# Designing a nanobody against a group II intron maturase domain

The target is the maturase-specific domain of a group II intron protein from Williamwhitmania taraxaci. The binding site combines helices, strands and loops, with hydrophobic side chains lying among charged ones. All structures and outcomes here are computed predictions of binding, and none comes from an experiment.

Target sequence: MFAYTHYEHKVITNTNTNDMVAAIKAKLWQWQLKRKKKQADSLQQSTNLQHYVLMHKGTLRVMSARRIRNMRKKGILDKSFGWLRLNEIALYKTK

Starting nanobody: QVQLQESGGGLVQAGGSLRLSCAASGNLSGFLRLGWYRQAPGKERELVASINAAGNTNYADSVKGRFTISRDNAKNTVYLQMNSLKPEDTAVYYCAARRPPDILSSGVSLGGYDYWGQGTQVTVSS

Predicted starting complex, target first:
């Protein structure tokens, strides 16, 4: 009885802590994504180059189409990587 | 470490409506694509509806005009509104989510999903 109650209390406490951390991370991610979209739009306006919001080295980043082409030309991206794949993996693309 | 949990399934008469919900433990807003799939007994799992990060939707021909997928990032939830239900819609319905791949990732198929729910039964009686 006591050991089972202690286990349930520990599990409940860990679950609540994990839920709070997940909720905070979700809000931070949403805020970061919104900010990156604004950054991408601003960069397109100032440079007249298309920009993408995507994952790079585990981080949310804004990248211009020119930078992505240079990465592909230098062999940093898989040679099978095409612009169709880019449009499918990006979270946002400027107009 | 994302878990998906469907709810809202059940028994309904033909012509009726149900709304399925999929709650995510984690950051649903960061997913590239979210989808609903279904599997009837003895059949392969098939796409019902999907929605991507831009809000663009895709539907199976058999459900167009009757089903609507939507997402609420504030509630970390994706929905499937099912109207004008038919006995042929009877299946286990699964929620699925795809994470955005890193731009450095090799040429892995983009058609797959990284997380699946346990499923919810929808039964439409005639």
């Amino acid at each position: 009885m006591f050991a089972y109650t202690h286990y349930e209390h520990k599990v409940i406490t860990n679950t609540n802590t994990n839920d709070m951390v997940a909720a905070i991370k979700a809000k931070l991610w949403q805020w970061q994504l919104k900010r990156k979209k604004k950054q991408a739009d601003s960069l397109q306006q100032s440079t007249n180059l298309q920009h993408y919001v995507l994952m790079h080295k585990g981080t949310l980043r804004v990248m211009s189409a020119r930078r992505i082409r240079n990465m592909r030309k230098k062999g940093i991206l898989d040679k099978s990587f095409g612009w169709l794949r880019l449009n499918e993996i990006a979270l946002y693309k400027t107009k | 470490q994302v878990q998906l949990q469907e709810s809202g399934g059940g028994l309904v008469q033909a012509g009726g409506s149900l709304r399925l919900s999929c709650a995510a433990s984690g950051n649903l807003s960061g997913f590239l694509r979210l989808g609903w799939y279904r599997q009837a007994p003895g059949k392969e799992r098939e796409l019902v509806a999907s929605i991507n990060a831009a809000g663009n939707t895709n539907y199976a021909d058999s459900v167009k005009g009757r089903f609507t997928i939507s997402r609420d990032n504030a509630k970390n939830t994706v929905y499937l509104q099912m109207n004008s239900l038919k006995p042929e819609d009877t299946a286990v319905y699964y929620c699925a989510a795809r994470r955005p791949p890193d731009i450095l990732s090799s040429g892995v198929s983009l058609g797959g999903y990284d997380y699946w729910g346990q499923g919810t039964q929808v039964t439409v009686s005639s």

Residues are numbered sequentially along each chain, not by an antibody scheme. The nanobody starts with its CDR1 loop beside the target's W29, and its CDR3 loop running from the target's M55 and H56 across to R85 and I89. Every mutation is in the nanobody, and each variant is built on, and compared with, the best design so far.

## The CDR1 edge and the CDR3 tip

The first variant is S29->G, at a CDR1 serine that rests against the target's W29. Predicted affinity is essentially unchanged. Glycine only grazes the tryptophan, while the binder's N27 gains a hydrogen bond to the target's K25. The serine's contact seems to be worth little, and the starting design stays.

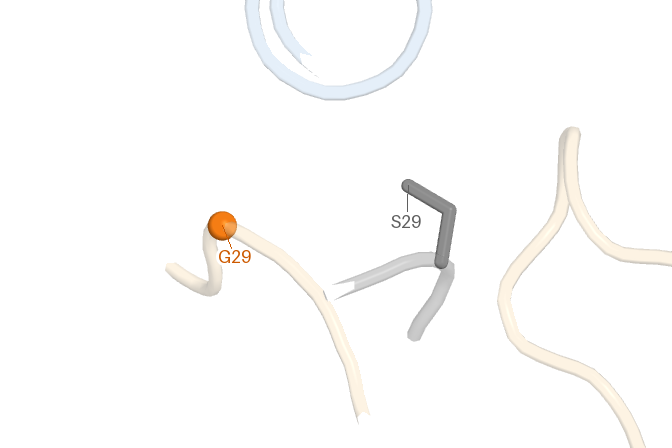
S29->G, with the old side chain in gray and the new residue in orange; target residues, blue in other close-ups, are too distant to be drawn. In every panel, a dashed line is a polar contact in that particular model; the text goes by what most predictions agree on, which may be fewer bonds.

Next come L32->V, I103->L and S106->E together. In CDR1, L32 touches the target's I89. In CDR3, I103 nestles among the target's L54, H56, I68, L77, F81 and I89, and S106 brushes D78 and R85.

Predicted affinity holds level. V32 reaches both I89 and L91, and L103 trades I68 and I89 for M63 and M71 while keeping its backbone hydrogen bond to M55. E106 sits near the like-charged D78, but the binder's R33 and N52 pick up the target's E88. Gains and costs may cancel.

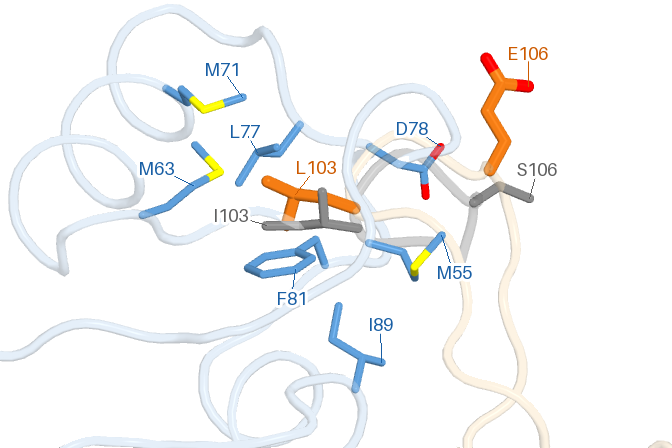
I103->L and S106->E, with the target's M55, M63, M71, L77, D78, F81 and I89.

D102->S changes a CDR3 aspartate that lies against the target's H56 and hydrogen bonds to the backbone of K57 and G58. Predicted affinity decreases sharply, and the nanobody can no longer be placed with confidence. A carboxylate is well suited to accepting hydrogen bonds from backbone amides, and serine is probably too short, and lacks the charge, to anchor the loop in the same way.

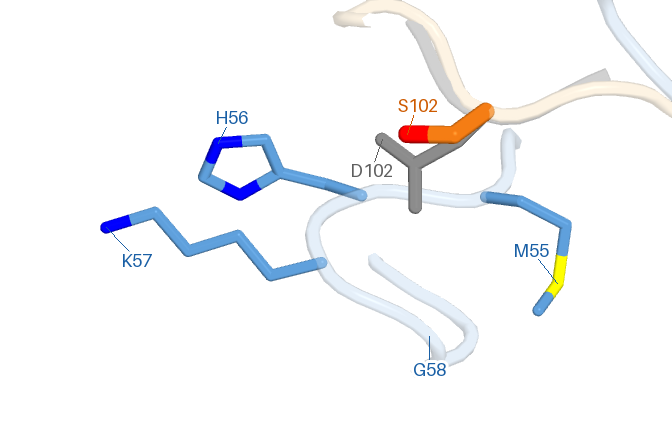
D102->S, with the target's M55, H56, K57 and G58.

Another variant pairs N27->M with P100->M. N27 in CDR1 contacts the target's W29, and P100 in CDR3 sits on M55 and L91. Here predicted affinity decreases. M27 finds no stable partner, and the binder's L32 loses I89, although M100 keeps the proline's contacts and adds I89. Either the lost CDR1 contacts or a more flexible CDR3 could be responsible.

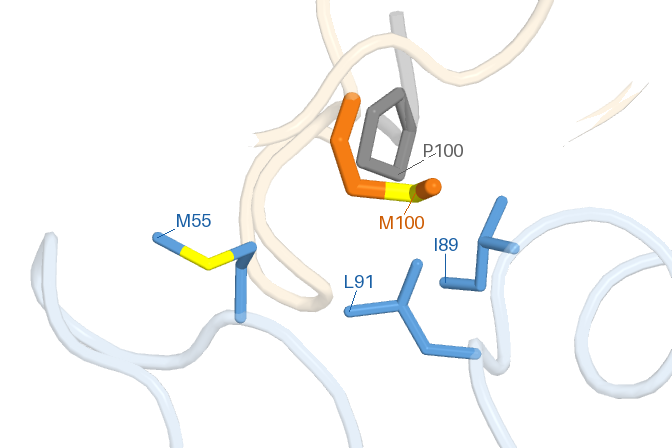
P100->M, with the target's M55, I89 and L91.

S105->Q lengthens a CDR3 residue that only skims the target's R85. The change makes no real difference to predicted affinity. Glutamine comes near D78 as well as R85 but engages neither, as might be expected at an exposed rim.

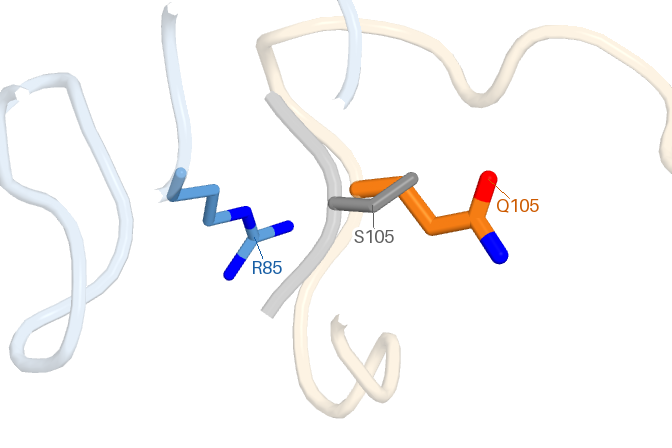
S105->Q, with the target's R85.

L32->I and D102->Y alter the leucine on the target's I89 and the aspartate that holds the K57 and G58 backbone. The result is a large decrease in predicted affinity, with no reliable binding pose. The mutations are not separated, but position 32 accepted valine in an earlier variant, whereas serine at 102 was enough to lose the pose. That makes the missing aspartate the likelier cause.

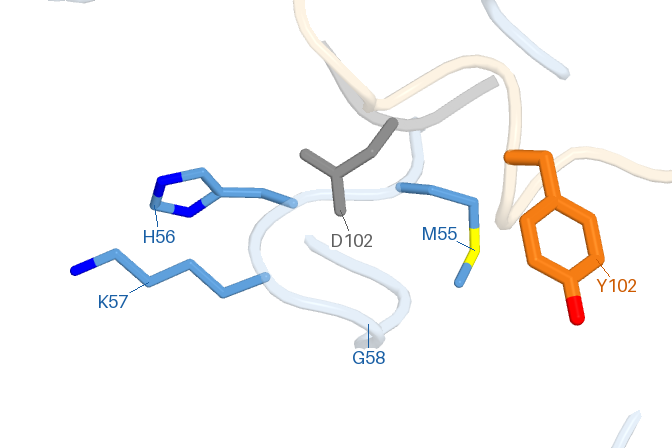
D102->Y, laid onto the earlier design's pose, with the target's M55, H56, K57 and G58.

## The CDR1 loop and the flanks of CDR3

S29->A removes the hydroxyl from the serine beside the target's W29. Predicted affinity stays about where it was. Alanine contacts the target's Q30 instead, and small residues appear interchangeable at this position.

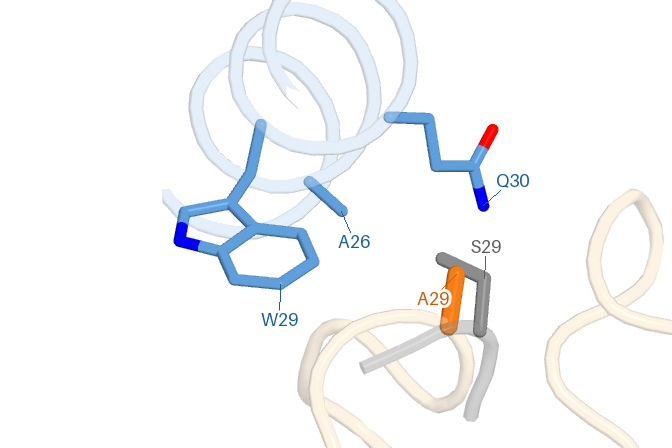
S29->A, with the target's A26, W29 and Q30.

G30->Q and P101->H replace a CDR1 glycine that hardly reaches the target's W29 and a CDR3 proline that lies on I89. Again, predicted affinity neither increases nor decreases appreciably. The new glutamine leans on W29, while the histidine has only glancing contact with M55 and I89. The binder's L32, R33 and L110 also gain contacts with the target's L91, E88 and L84, respectively, which may offset looser packing at 101.

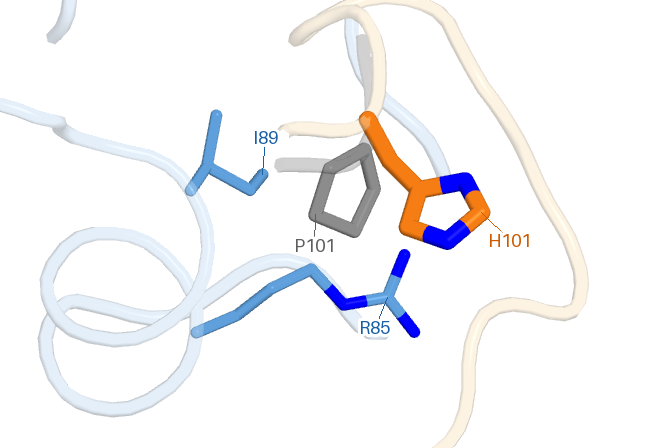
P101->H, with the target's R85 and I89.

S106->V puts a branched hydrophobic side chain where serine lightly touches the target's D78 and R85. Predicted affinity is little changed. Valine settles against F81, R85 and I89, and the binder's N27 hydrogen bonds to K25. These added contacts do not explain the flat result, and the starting design remains the best so far.

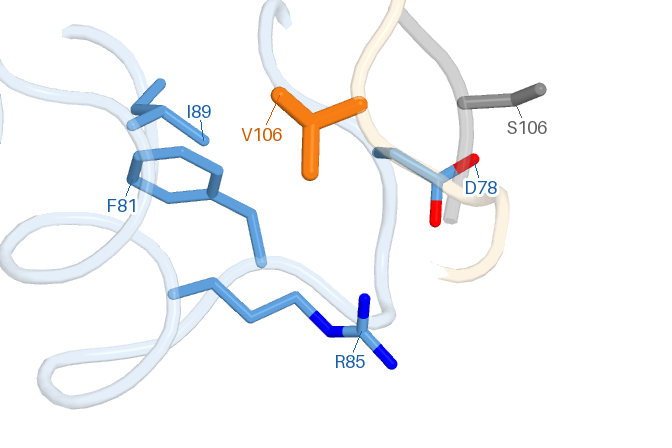
S106->V, with the target's D78, F81, R85 and I89.

## CDR2 and the surface around I89

N27->Y and A54->L enlarge two residues: the asparagine on the target's W29, and a CDR2 alanine with no lasting target contact. Predicted affinity increases, and this becomes the best design so far.

The pose shifts. The binder's L54 now spreads over the target's N87, A90, L91 and Y92, and Y27 lies against K25. The binder's L28 and F31 take up W29, and R33 forms a salt bridge with E88, while L32 lets go of I89 and L110 of E88. A leucine covering unused, largely nonpolar surface is a plausible source of the gain, though the tyrosine may contribute too.

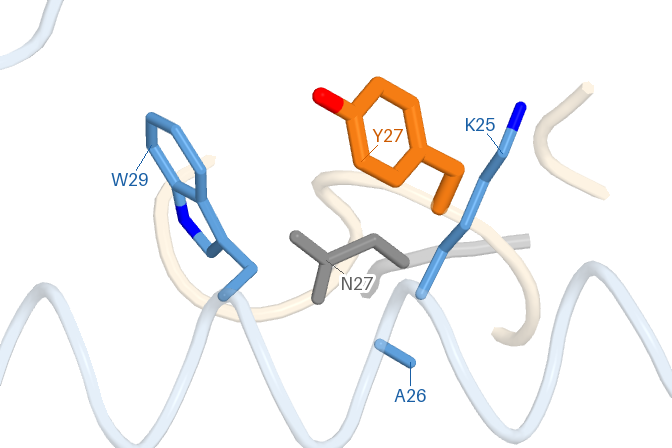
N27->Y, with the target's K25, A26 and W29.

L54->V shortens that new leucine on the target's N87 to Y92 stretch. It comes with S105->V, at a serine whose backbone now hydrogen bonds to the target's R85. Predicted affinity decreases. V105 keeps the backbone bond, but V54 makes no consistent contact, which suggests that valine, like alanine, is too short to reach the patch.

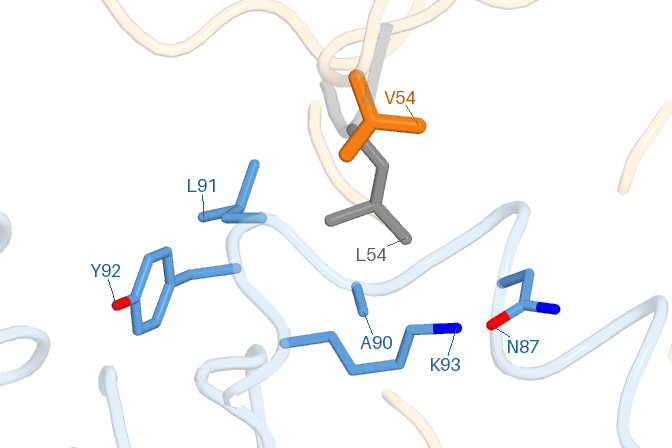
L54->V, with the target's N87, A90, L91, Y92 and K93.

P100->R and S105->R put arginines into CDR3, in place of the proline on the target's M55 and L91 and the serine bonded to R85. This time predicted affinity decreases steeply, and the pose moves.

R100 touches I89 and L91 but not M55, and R105 loses hold of the target. The binder's F31, R33 and N52 lose their links to W29, E88 and N87, despite new contacts from S106 and L110. A charge on hydrophobic surface, repulsion from R85 and loss of proline's rigidity are all possible causes.

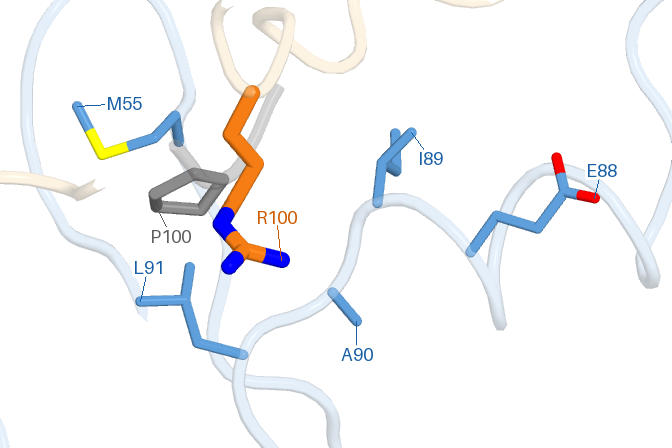
P100->R, with the target's M55, E88, I89, A90 and L91.

P101->V swaps the neighboring proline, which rests on the target's I89. With this single mutation predicted affinity increases, and the valine is carried forward. It still contacts I89, but CDR1 rearranges: the binder's L32 now meets I89 and L91, and S29 returns to W29, as Y27, L28 and F31 give up their contacts. Valine may fit the isoleucine better than proline or histidine, or let the loops settle differently. Its own contacts do not distinguish these explanations.

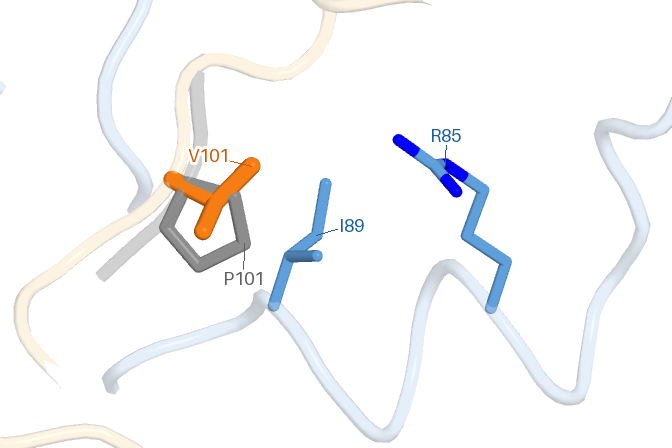
P101->V, with the target's R85 and I89.

## The rim, from W29 to R85 and E88

S29->Y, S105->D and G111->D arrive together. S29 touches the target's W29, S105 bonds to R85 through its backbone, and G111 in CDR3 has no regular target contact. Predicted affinity increases, so all three enter the best design so far.

Y29 lies against W29, D105 keeps the backbone bond, and D111 stays clear of the target. The binder's R98 gains a salt bridge with E88. Tyrosine offers the tryptophan more surface than the small residues did, and acidic groups may suit this lysine- and arginine-rich target, but no mutation can be credited alone.

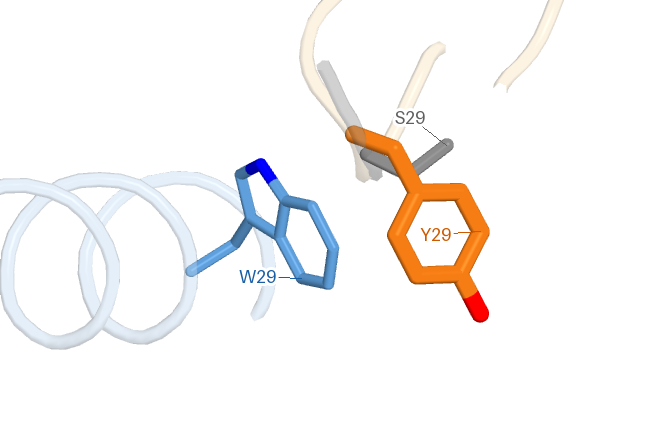
S29->Y, with the target's W29.

L54->D places a charge at the CDR2 leucine, which now covers the target's N87, A90, Y92 and K93. A large decrease in predicted affinity follows. Aspartate only brushes L91, Y92 and K93. The binder's N52 loses its hydrogen bonds to N87 and E88, and L32 moves from L91 toward E88. Even with a lysine nearby, this patch seems to need the length and nonpolar surface of leucine.

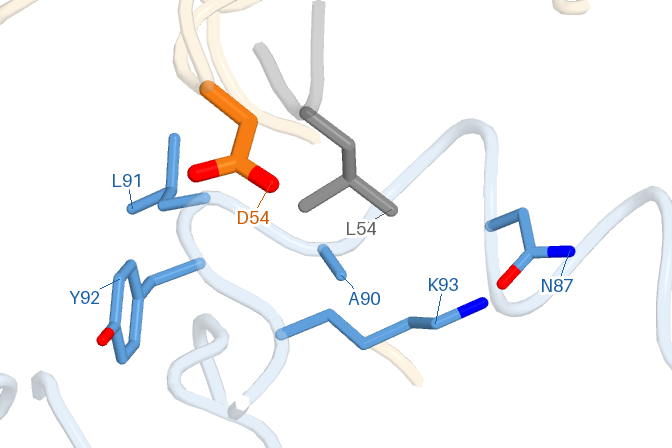
L54->D, with the target's N87, A90, L91, Y92 and K93.

N52->T and L110->A trim two side chains. N52 in CDR2 hydrogen bonds to the target's E88 and the backbone of N87, while L110 in CDR3 lies across R85 and I89. Predicted affinity decreases. T52 is barely in touch with N87 and E88, and A110 only grazes R85 and E88. The lost hydrogen bonds, the lost packing or both could account for it.

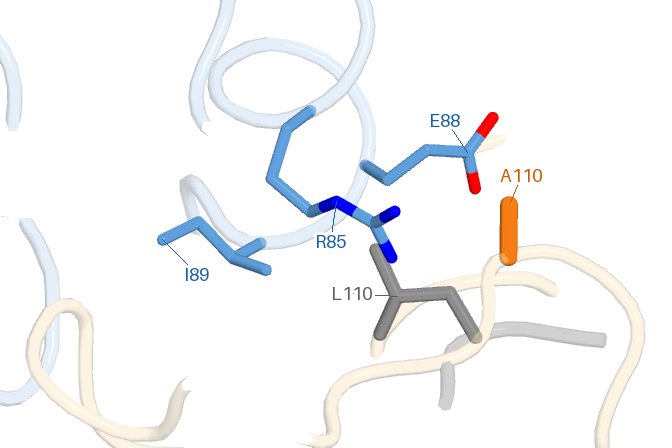
L110->A, with the target's R85, E88 and I89.

## The whole interface

The best design overall carries N27->Y, S29->Y, A54->L, P101->V, S105->D and G111->D. Its predicted affinity is far higher than that of the starting nanobody, and its interface is modelled with confidence.

Final nanobody: QVQLQESGGGLVQAGGSLRLSCAASGYLYGFLRLGWYRQAPGKERELVASINALGNTNYADSVKGRFTISRDNAKNTVYLQMNSLKPEDTAVYYCAARRPVDILDSGVSLDGYDYWGQGTQVTVSS

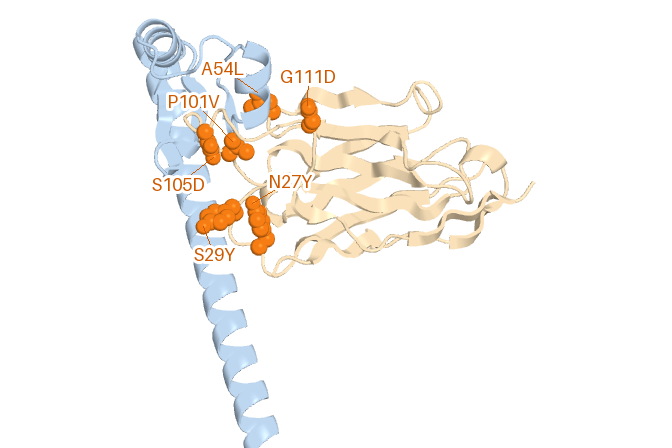
The final complex, with the target in pale blue, the nanobody in pale orange and the side chains that differ from the start as orange spheres.

The predictions favor a binder anchored by the tip of CDR3. That means aspartate at 102, facing the target's K57 and G58 backbone, and a hydrophobic isoleucine or leucine at 103, filling the pocket near L77 and F81 and bonding to the backbone of M55. They also favor leucine at binder position 54 for the patch around the target's A90 and Y92, and valine at 101 against I89.

Around these, the best modelled design covers the target's I89 with L32 and L110, meets E88 with R33, R98 and N52, and sets Y29 against W29. Binder positions 29, 105 and 106 tolerate some variety, though extra contact alone does not ensure a predicted gain.

The predictions argue most clearly against replacing D102 or putting a short or acidic residue at binder position 54. On the weaker evidence of combined mutations, they also discourage long side chains in place of P100, arginine at 105 beside the target's R85, and trimming N52 and L110 together.